Side-chain swaps in a minibinder against pyridoxamine 5'-phosphate oxidase

A proline at the start of a short helix was the landmark of this site on pyridoxamine 5'-phosphate oxidase from Streptomycetaceae. The binder was a helical protein of 93 residues. All structures and outcomes here were computed, not measured.

Target sequence: MVRSDTPDGDVPDVWPADSRGAEDCTREQSLELLRQTVIGRLIHTDDAMPAVTPSCFTLDSLGEVVVPVPATWRADLMDGEVVGFQTDRFDEQTLQGWTVLIVGRSRLVTDPVKIAGLRHRGPLHWGHRPTSGYLSIHPELVTGQRFGS

Starting binder: NNLSESSEAAQELLELAEELLEYDDDEEALEELVKAMVYILVKYYKFNEEESKELKKELKEEFEELKKNGATVDDVFDIMENVLAKILEKRAQ

Computed backbone of the complex, before any changes:
Amino acid sequence: MVRSDTPDGDVPDVWPADSRGAEDCTREQSLELLRQTVIGRLIHTDDAMPAVTPSCFTLDSLGEVVVPVPATWRADLMDGEVVGFQTDRFDEQTLQGWTVLIVGRSRLVTDPVKIAGLRHRGPLHWGHRPTSGYLSIHPELVTGQRFGS
Amino acid sequence: NNLSESSEAAQELLELAEELLEYDDDEEALEELVKAMVYILVKYYKFNEEESKELKKELKEEFEELKKNGATVDDVFDIMENVLAKILEKRAQ
Repeated sequence: MVRSDTPDGDVPDVWPADSRGAEDCTREQSLELLRQTVIGRLIHTDDAMPAVTPSCFTLDSLGEVVVPVPATWRADLMDGEVVGFQTDRFDEQTLQGWTVLIVGRSRLVTDPVKIAGLRHRGPLHWGHRPTSGYLSIHPELVTGQRFGS
Repeated sequence: NNLSESSEAAQELLELAEELLEYDDDEEALEELVKAMVYILVKYYKFNEEESKELKKELKEEFEELKKNGATVDDVFDIMENVLAKILEKRAQ
């Protein structure tokens, strides 16, 4: 007997096998996925235009996303701005993977104790110590999705 | 400016943390390192006399315990951050 027909009346219009196509992650699951990567994309405004900038990052013990500030940036203009930070991993053959987006306020790190720790631990700016400091992003909103499982 | 001063202070703190990990359990040497760290932190955070005394006491106690159990530079900065947070939290009351 085949049970490939429509779901019964108590089940939402959801593909059970295709629940493996997209599945929401909890905040905790999303943050754990984020810890598995070291490169993401800062989603921000640059000269009044939307911009996506790839960046190395770390997730600190307080749950903040920390990114290095390139020397060409106007880091003072980023202080206090609401930004996005996105990372993902996909297998091009199976089309399985996940994405995580955080949205939150960025702050220029000016605490010398925090700067000292970051200089020791990273993140690096593509293998180099950043000369313009660090931005810390509080993950106010966290969303994650898995695909093709 | 503030970021430049913070960067210089950060470098000095990093050097002091590295020295802390290299010293034997010499109480006088620990006192001198803590004193140097406190000087930097008091200047940046503008701590008053009572806050400065608390900072010194707490850092010395925490670093003594840290040395007993082996330590990394990360442990030193975790301790600094925790002690600073406690003192600053009282200021906000």

The proline was P112, and its helix ran to R121, with loops on either side. Below, residues numbered above 100 are the target's, and the rest are the binder's unless stated otherwise. Each variant was built on, and compared with, the best design so far, the incumbent.

The first variant combined D74E and F77Y in binder helix 4, where D74 formed a salt bridge with R121 and F77 lay against A116 and G117. It ranked lower. Both new residues kept those partners, and L3 reached S132, so the contacts did not explain the drop.

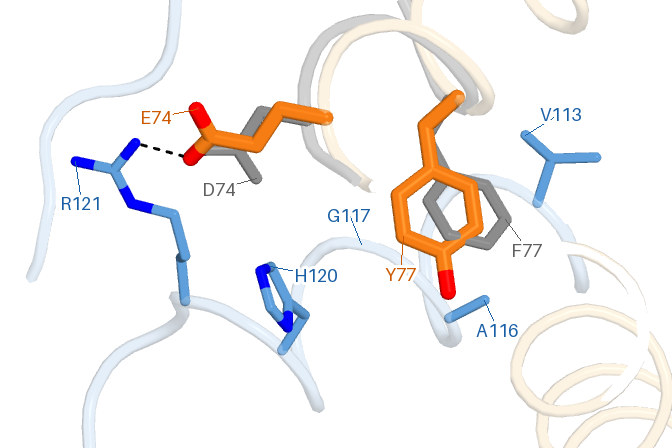
D74E and F77Y near target A116, G117 and R121, with old side chains gray, new ones orange and target residues blue. In every panel, a dashed line is a polar contact in that particular model; the description keeps to bonds found in a majority of the models.

E81L replaced a helix 4 glutamate that rested on V113. The swap was predicted to be harmful. Leucine still touched V113, and F77 now did too. Glutamate may have suited this spot because its carbons could cover the valine while its charge complemented nearby K114, although no salt bridge appeared.

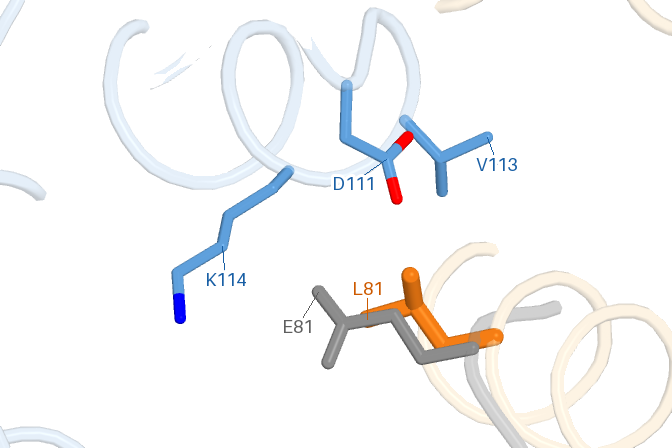
E81L beside target D111, V113 and K114.

S6A and S7L came together in helix 1. S6 had touched T110 and hydrogen bonded to its backbone, while the backbone of S7 bonded to R119. The pair was predicted to improve binding and was carried forward. Both hydrogen bonds went, as did Y44's contact with D111, but A6 stayed against T110 and L7 settled onto I115 and S132. The added hydrophobic burial probably outweighed the losses, though neither swap was tried alone.

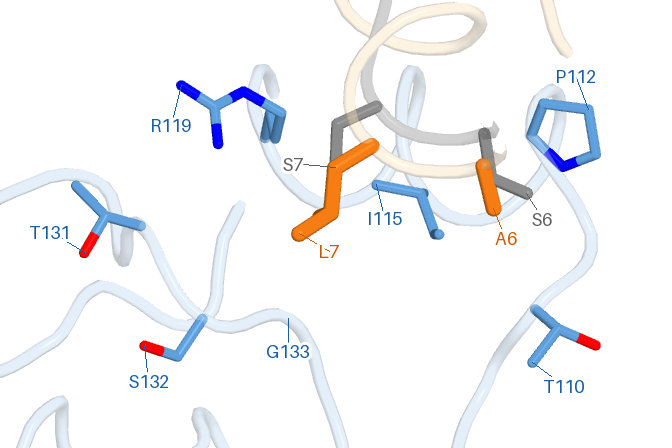
S6A and S7L with target T110, I115, R119 and S132.

Next came L3Y and Y44F. L3 leaned on L108, and Y44, in helix 2, covered P112 and hydrogen bonded to the T110 backbone. The combination was predicted to be neutral, so the incumbent stayed. Y3 spanned L108 and T110 and bonded to the G133 backbone, while F44 kept P112 but had no hydroxyl to offer T110. Either both swaps mattered little or a gain offset a loss.

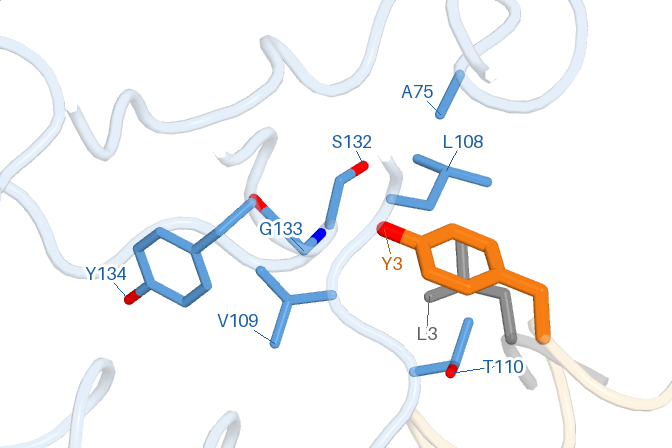
L3Y near target L108, T110 and G133.

A9M and Y44E changed two residues that had been in contact with P112. This variant was computed to be strongly unfavorable. M9 still met the proline, but E44 lay against D111 instead. Despite new contacts from L14 and I40, the Y45 hydrogen bond to D111, the D74 salt bridge and L84's contact with V113 disappeared. Trading a ring for an acid beside another acid was a plausible cause, but methionine may have contributed.

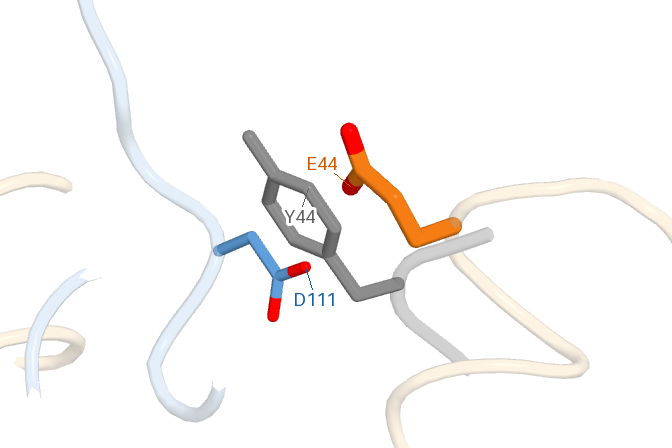
Y44E by target D111, with the old binder laid onto the new pose.

K60V altered a helix 3 residue with no lasting target contact. It was predicted to be harmless but no improvement, and was not kept. Valine was likewise out of the target's reach.

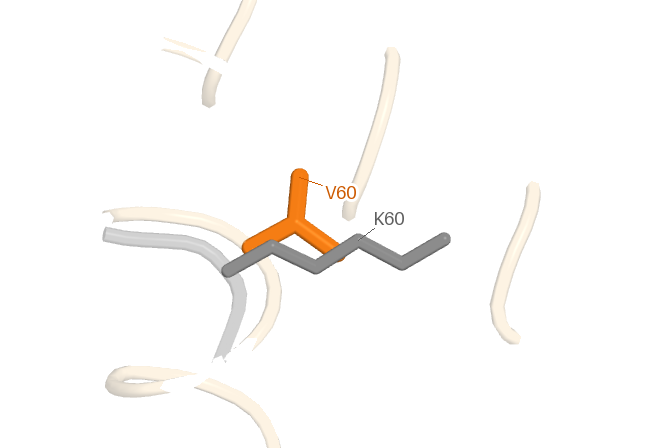
K60V, with no target residue close enough to draw.

A10G removed a helix 1 methyl group that sat against P112, I115 and A116. It ranked higher and became part of the incumbent. Glycine only grazed those residues, but L7 gained G133, and L14 gained A116 and R119. Hydrogen bonds from Q11 to R119 and from Y44 to the T110 backbone dropped out, as did L84's packing on V113. Glycine usually costs helix stability, but here the extra room may have let the neighboring leucines seat better.

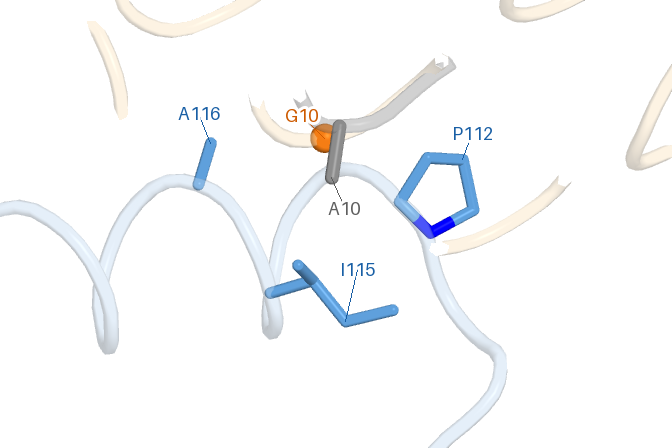
A10G facing target P112, I115 and A116.

L3K put a charge where leucine now only brushed L108, V109, S132 and the target's A75. It was predicted to be deleterious. Lysine lay along L108 and Q11 regained its bond to R119, so the contacts offered no clear reason. A charge may have been poorly suited to this largely nonpolar patch.

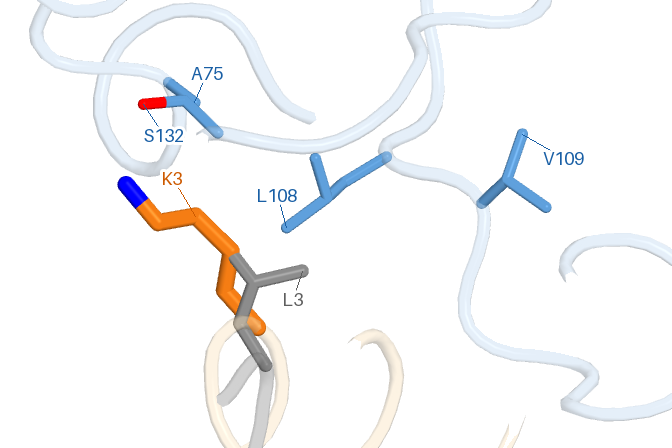
L3K among target A75, L108, V109 and S132.

L7T was paired with I40L. In the incumbent, L7 covered I115, S132 and G133, and I40, in helix 2, touched P112. The variant ranked much lower. T7 barely reached the leucine's old partners, L40 had no steady contact, and L14 lost A116. Threonine was probably too short and polar for this patch, although the loss at 40 could also have mattered.

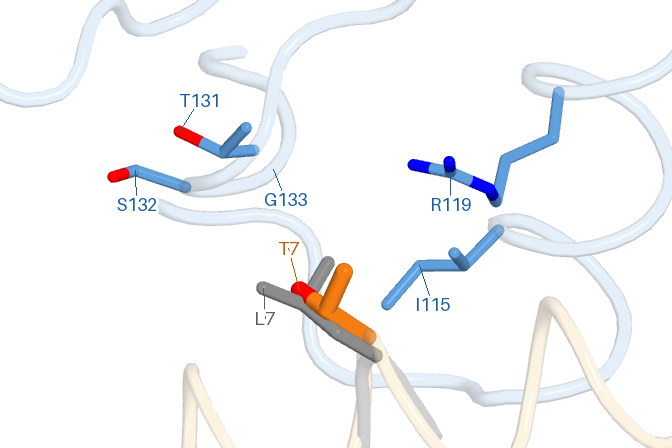
L7T with target I115, R119, S132 and G133.

E81V returned to the glutamate resting on V113 and was computed to be unfavorable. Valine scarcely reached V113, I40 left P112, and Y44 lost hydrogen bonds to T110 and the D111 backbone. Together with E81L, this suggested that a long, charged side chain suited the position better than a purely hydrophobic one.

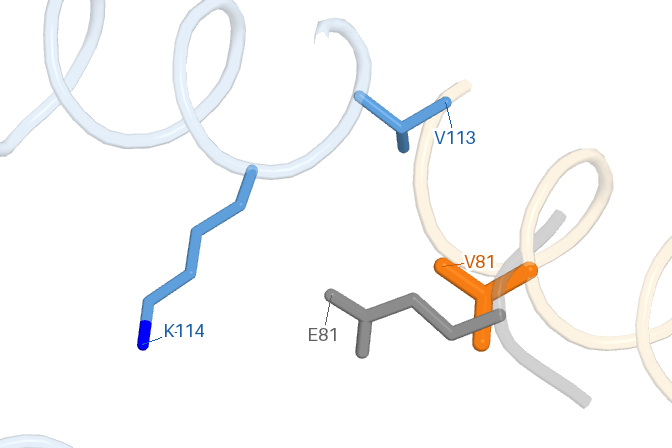
E81V beside target V113 and K114.

Y44L replaced a tyrosine that by now lay across T110, D111 and P112, hydrogen bonding to T110 and the D111 backbone. It was predicted to impair binding severely. Leucine retained only P112, while L14 lost A116 and I40 lost P112. Since phenylalanine had been tolerated alongside L3Y, the broad ring may have mattered more than the hydroxyl. Aromatic rings often stack well on proline.

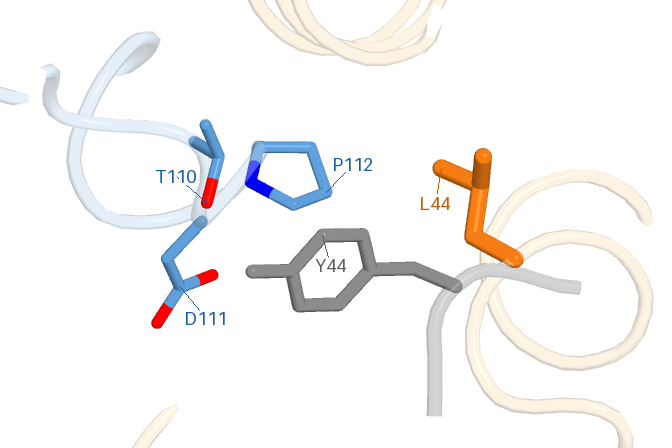
Y44L against target T110, D111 and P112.

L41I and F77A were made together. L41, in helix 2, just reached V113, and F77 covered A116 and G117. The result was predicted to be very harmful. I41 made firmer contact with V113, but A77 only skimmed V113 and G117, and the contacts of I40 and Y44 were disturbed. Alanine and glycine leave a flat stretch on a helix, and uncovering it was the likelier cost, though the swaps were not separated.

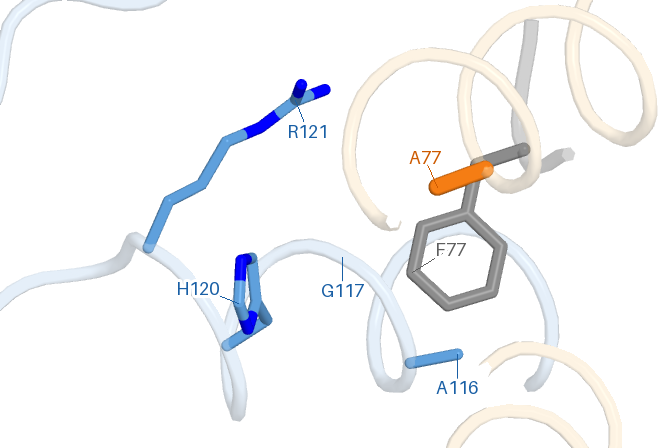
F77A opposite target A116, G117, H120 and R121.

L84V shortened a helix 4 residue that was in only marginal contact with V113. It ranked about level with the incumbent and was set aside. Valine made no steady contact, suggesting that the leucine had contributed little.

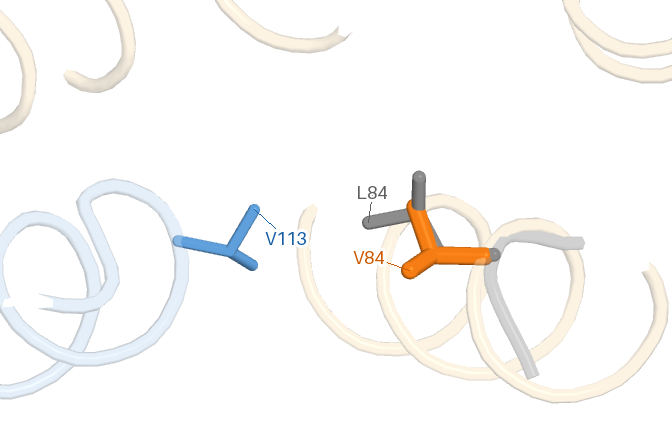
L84V near target V113.

L7N and G10W changed the leucine on I115, S132 and G133 and the glycine close to P112, I115 and A116. The pair was predicted to be strongly deleterious. No reliable pose emerged, so there were no contacts to read. Tryptophan probably could not fit where glycine had outranked alanine, and asparagine would also have given up hydrophobic cover.

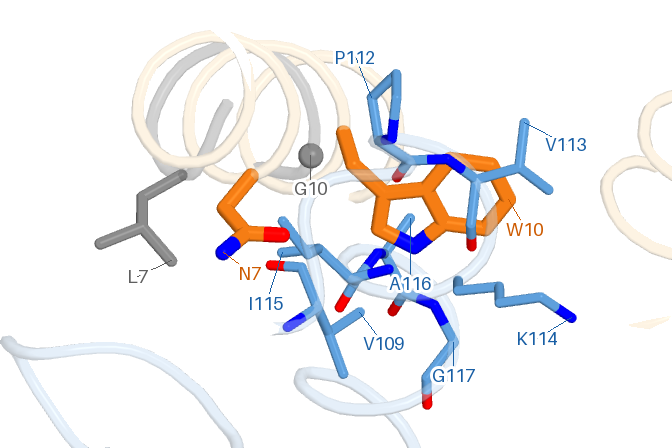
L7N and G10W laid onto the earlier design's pose, near target P112, I115 and A116.

L7Y with A9M enlarged that same leucine and an alanine lightly touching P112. This variant ranked far lower. Y7 left the leucine's patch to lie against R119 and hydrogen bond to it, M9 pressed on P112, and I40 lost the proline. The new bond may have been a poor trade for covering I115, but A9M had now appeared in two unfavorable pairs and could share the responsibility.

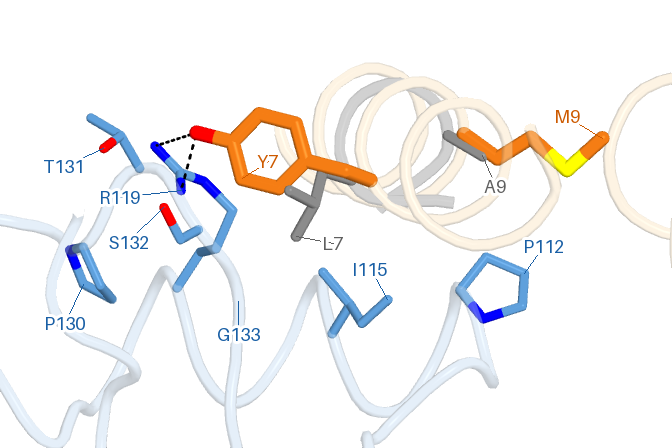
L7Y and A9M with target P112, I115, R119 and S132.

Q11D and V73Y acted on helices 1 and 4. Q11 made only glancing contact with R119 and R129, and V73 sat against H120. The pair was predicted to be beneficial and was kept. D11 formed salt bridges with both arginines, and Y73 stayed on H120. Y45 gained P112, L84 regained V113 and Y44's hydrogen bonding to T110 shifted to the backbone, while I40 left P112. Charge pairing was an appealing explanation, but the larger ring against histidine may also have helped.

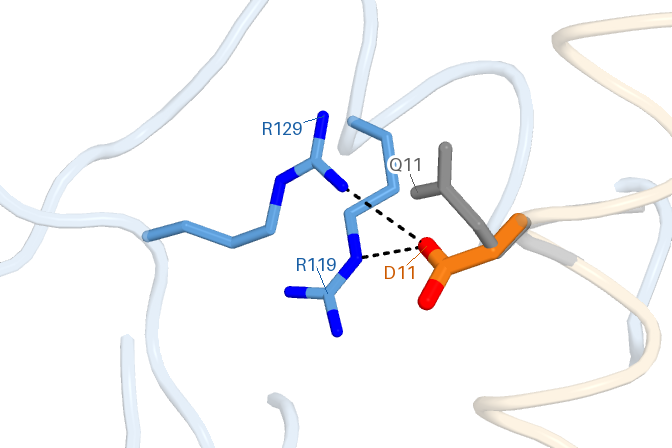
Q11D with target R119 and R129.

That variant was the best overall, carrying S6A, S7L, A10G, Q11D and V73Y. It ranked far higher than the start, and its interface was predicted with confidence.

Final binder: NNLSEALEAGDELLELAEELLEYDDDEEALEELVKAMVYILVKYYKFNEEESKELKKELKEEFEELKKNGATYDDVFDIMENVLAKILEKRAQ

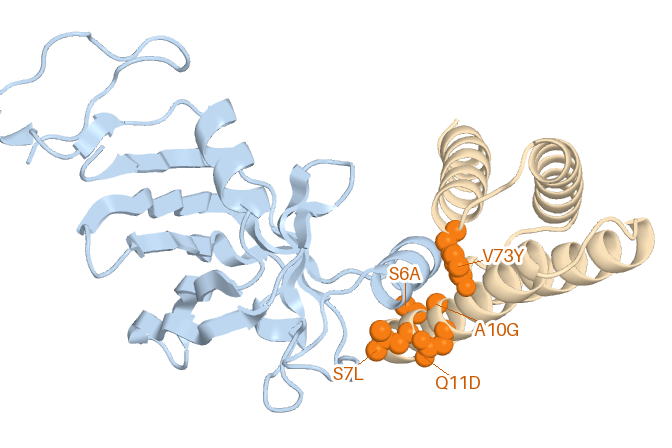
The whole final complex, with the target pale blue, the binder pale orange and side chains that differ from the start as orange spheres.

For this target, the predictions favored a close fit around the P112 helix, with acids at its margins. On binder helix 1, that meant glycine at 10, leucine at 7 over I115, small residues at 6 and 9, and aspartate at 11 by R119 and R129. On helix 2, it meant an aromatic ring at 44 over P112, with Y45 bonding to D111. On helix 4, it meant phenylalanine at 77 across A116 and G117, tyrosine at 73 on H120, aspartate at 74 for R121 and glutamate at 81. Only the preferences at 3, 10, 44 and 81 had support from single swaps, while 60 and 84 tolerated valine.

The predictions disfavored lysine at 3, leucine or valine at 81, and losing the ring at 44. On evidence from paired swaps, they also argued against bulk at 9 or 10, a short polar residue or tyrosine at 7, and shrinking 77.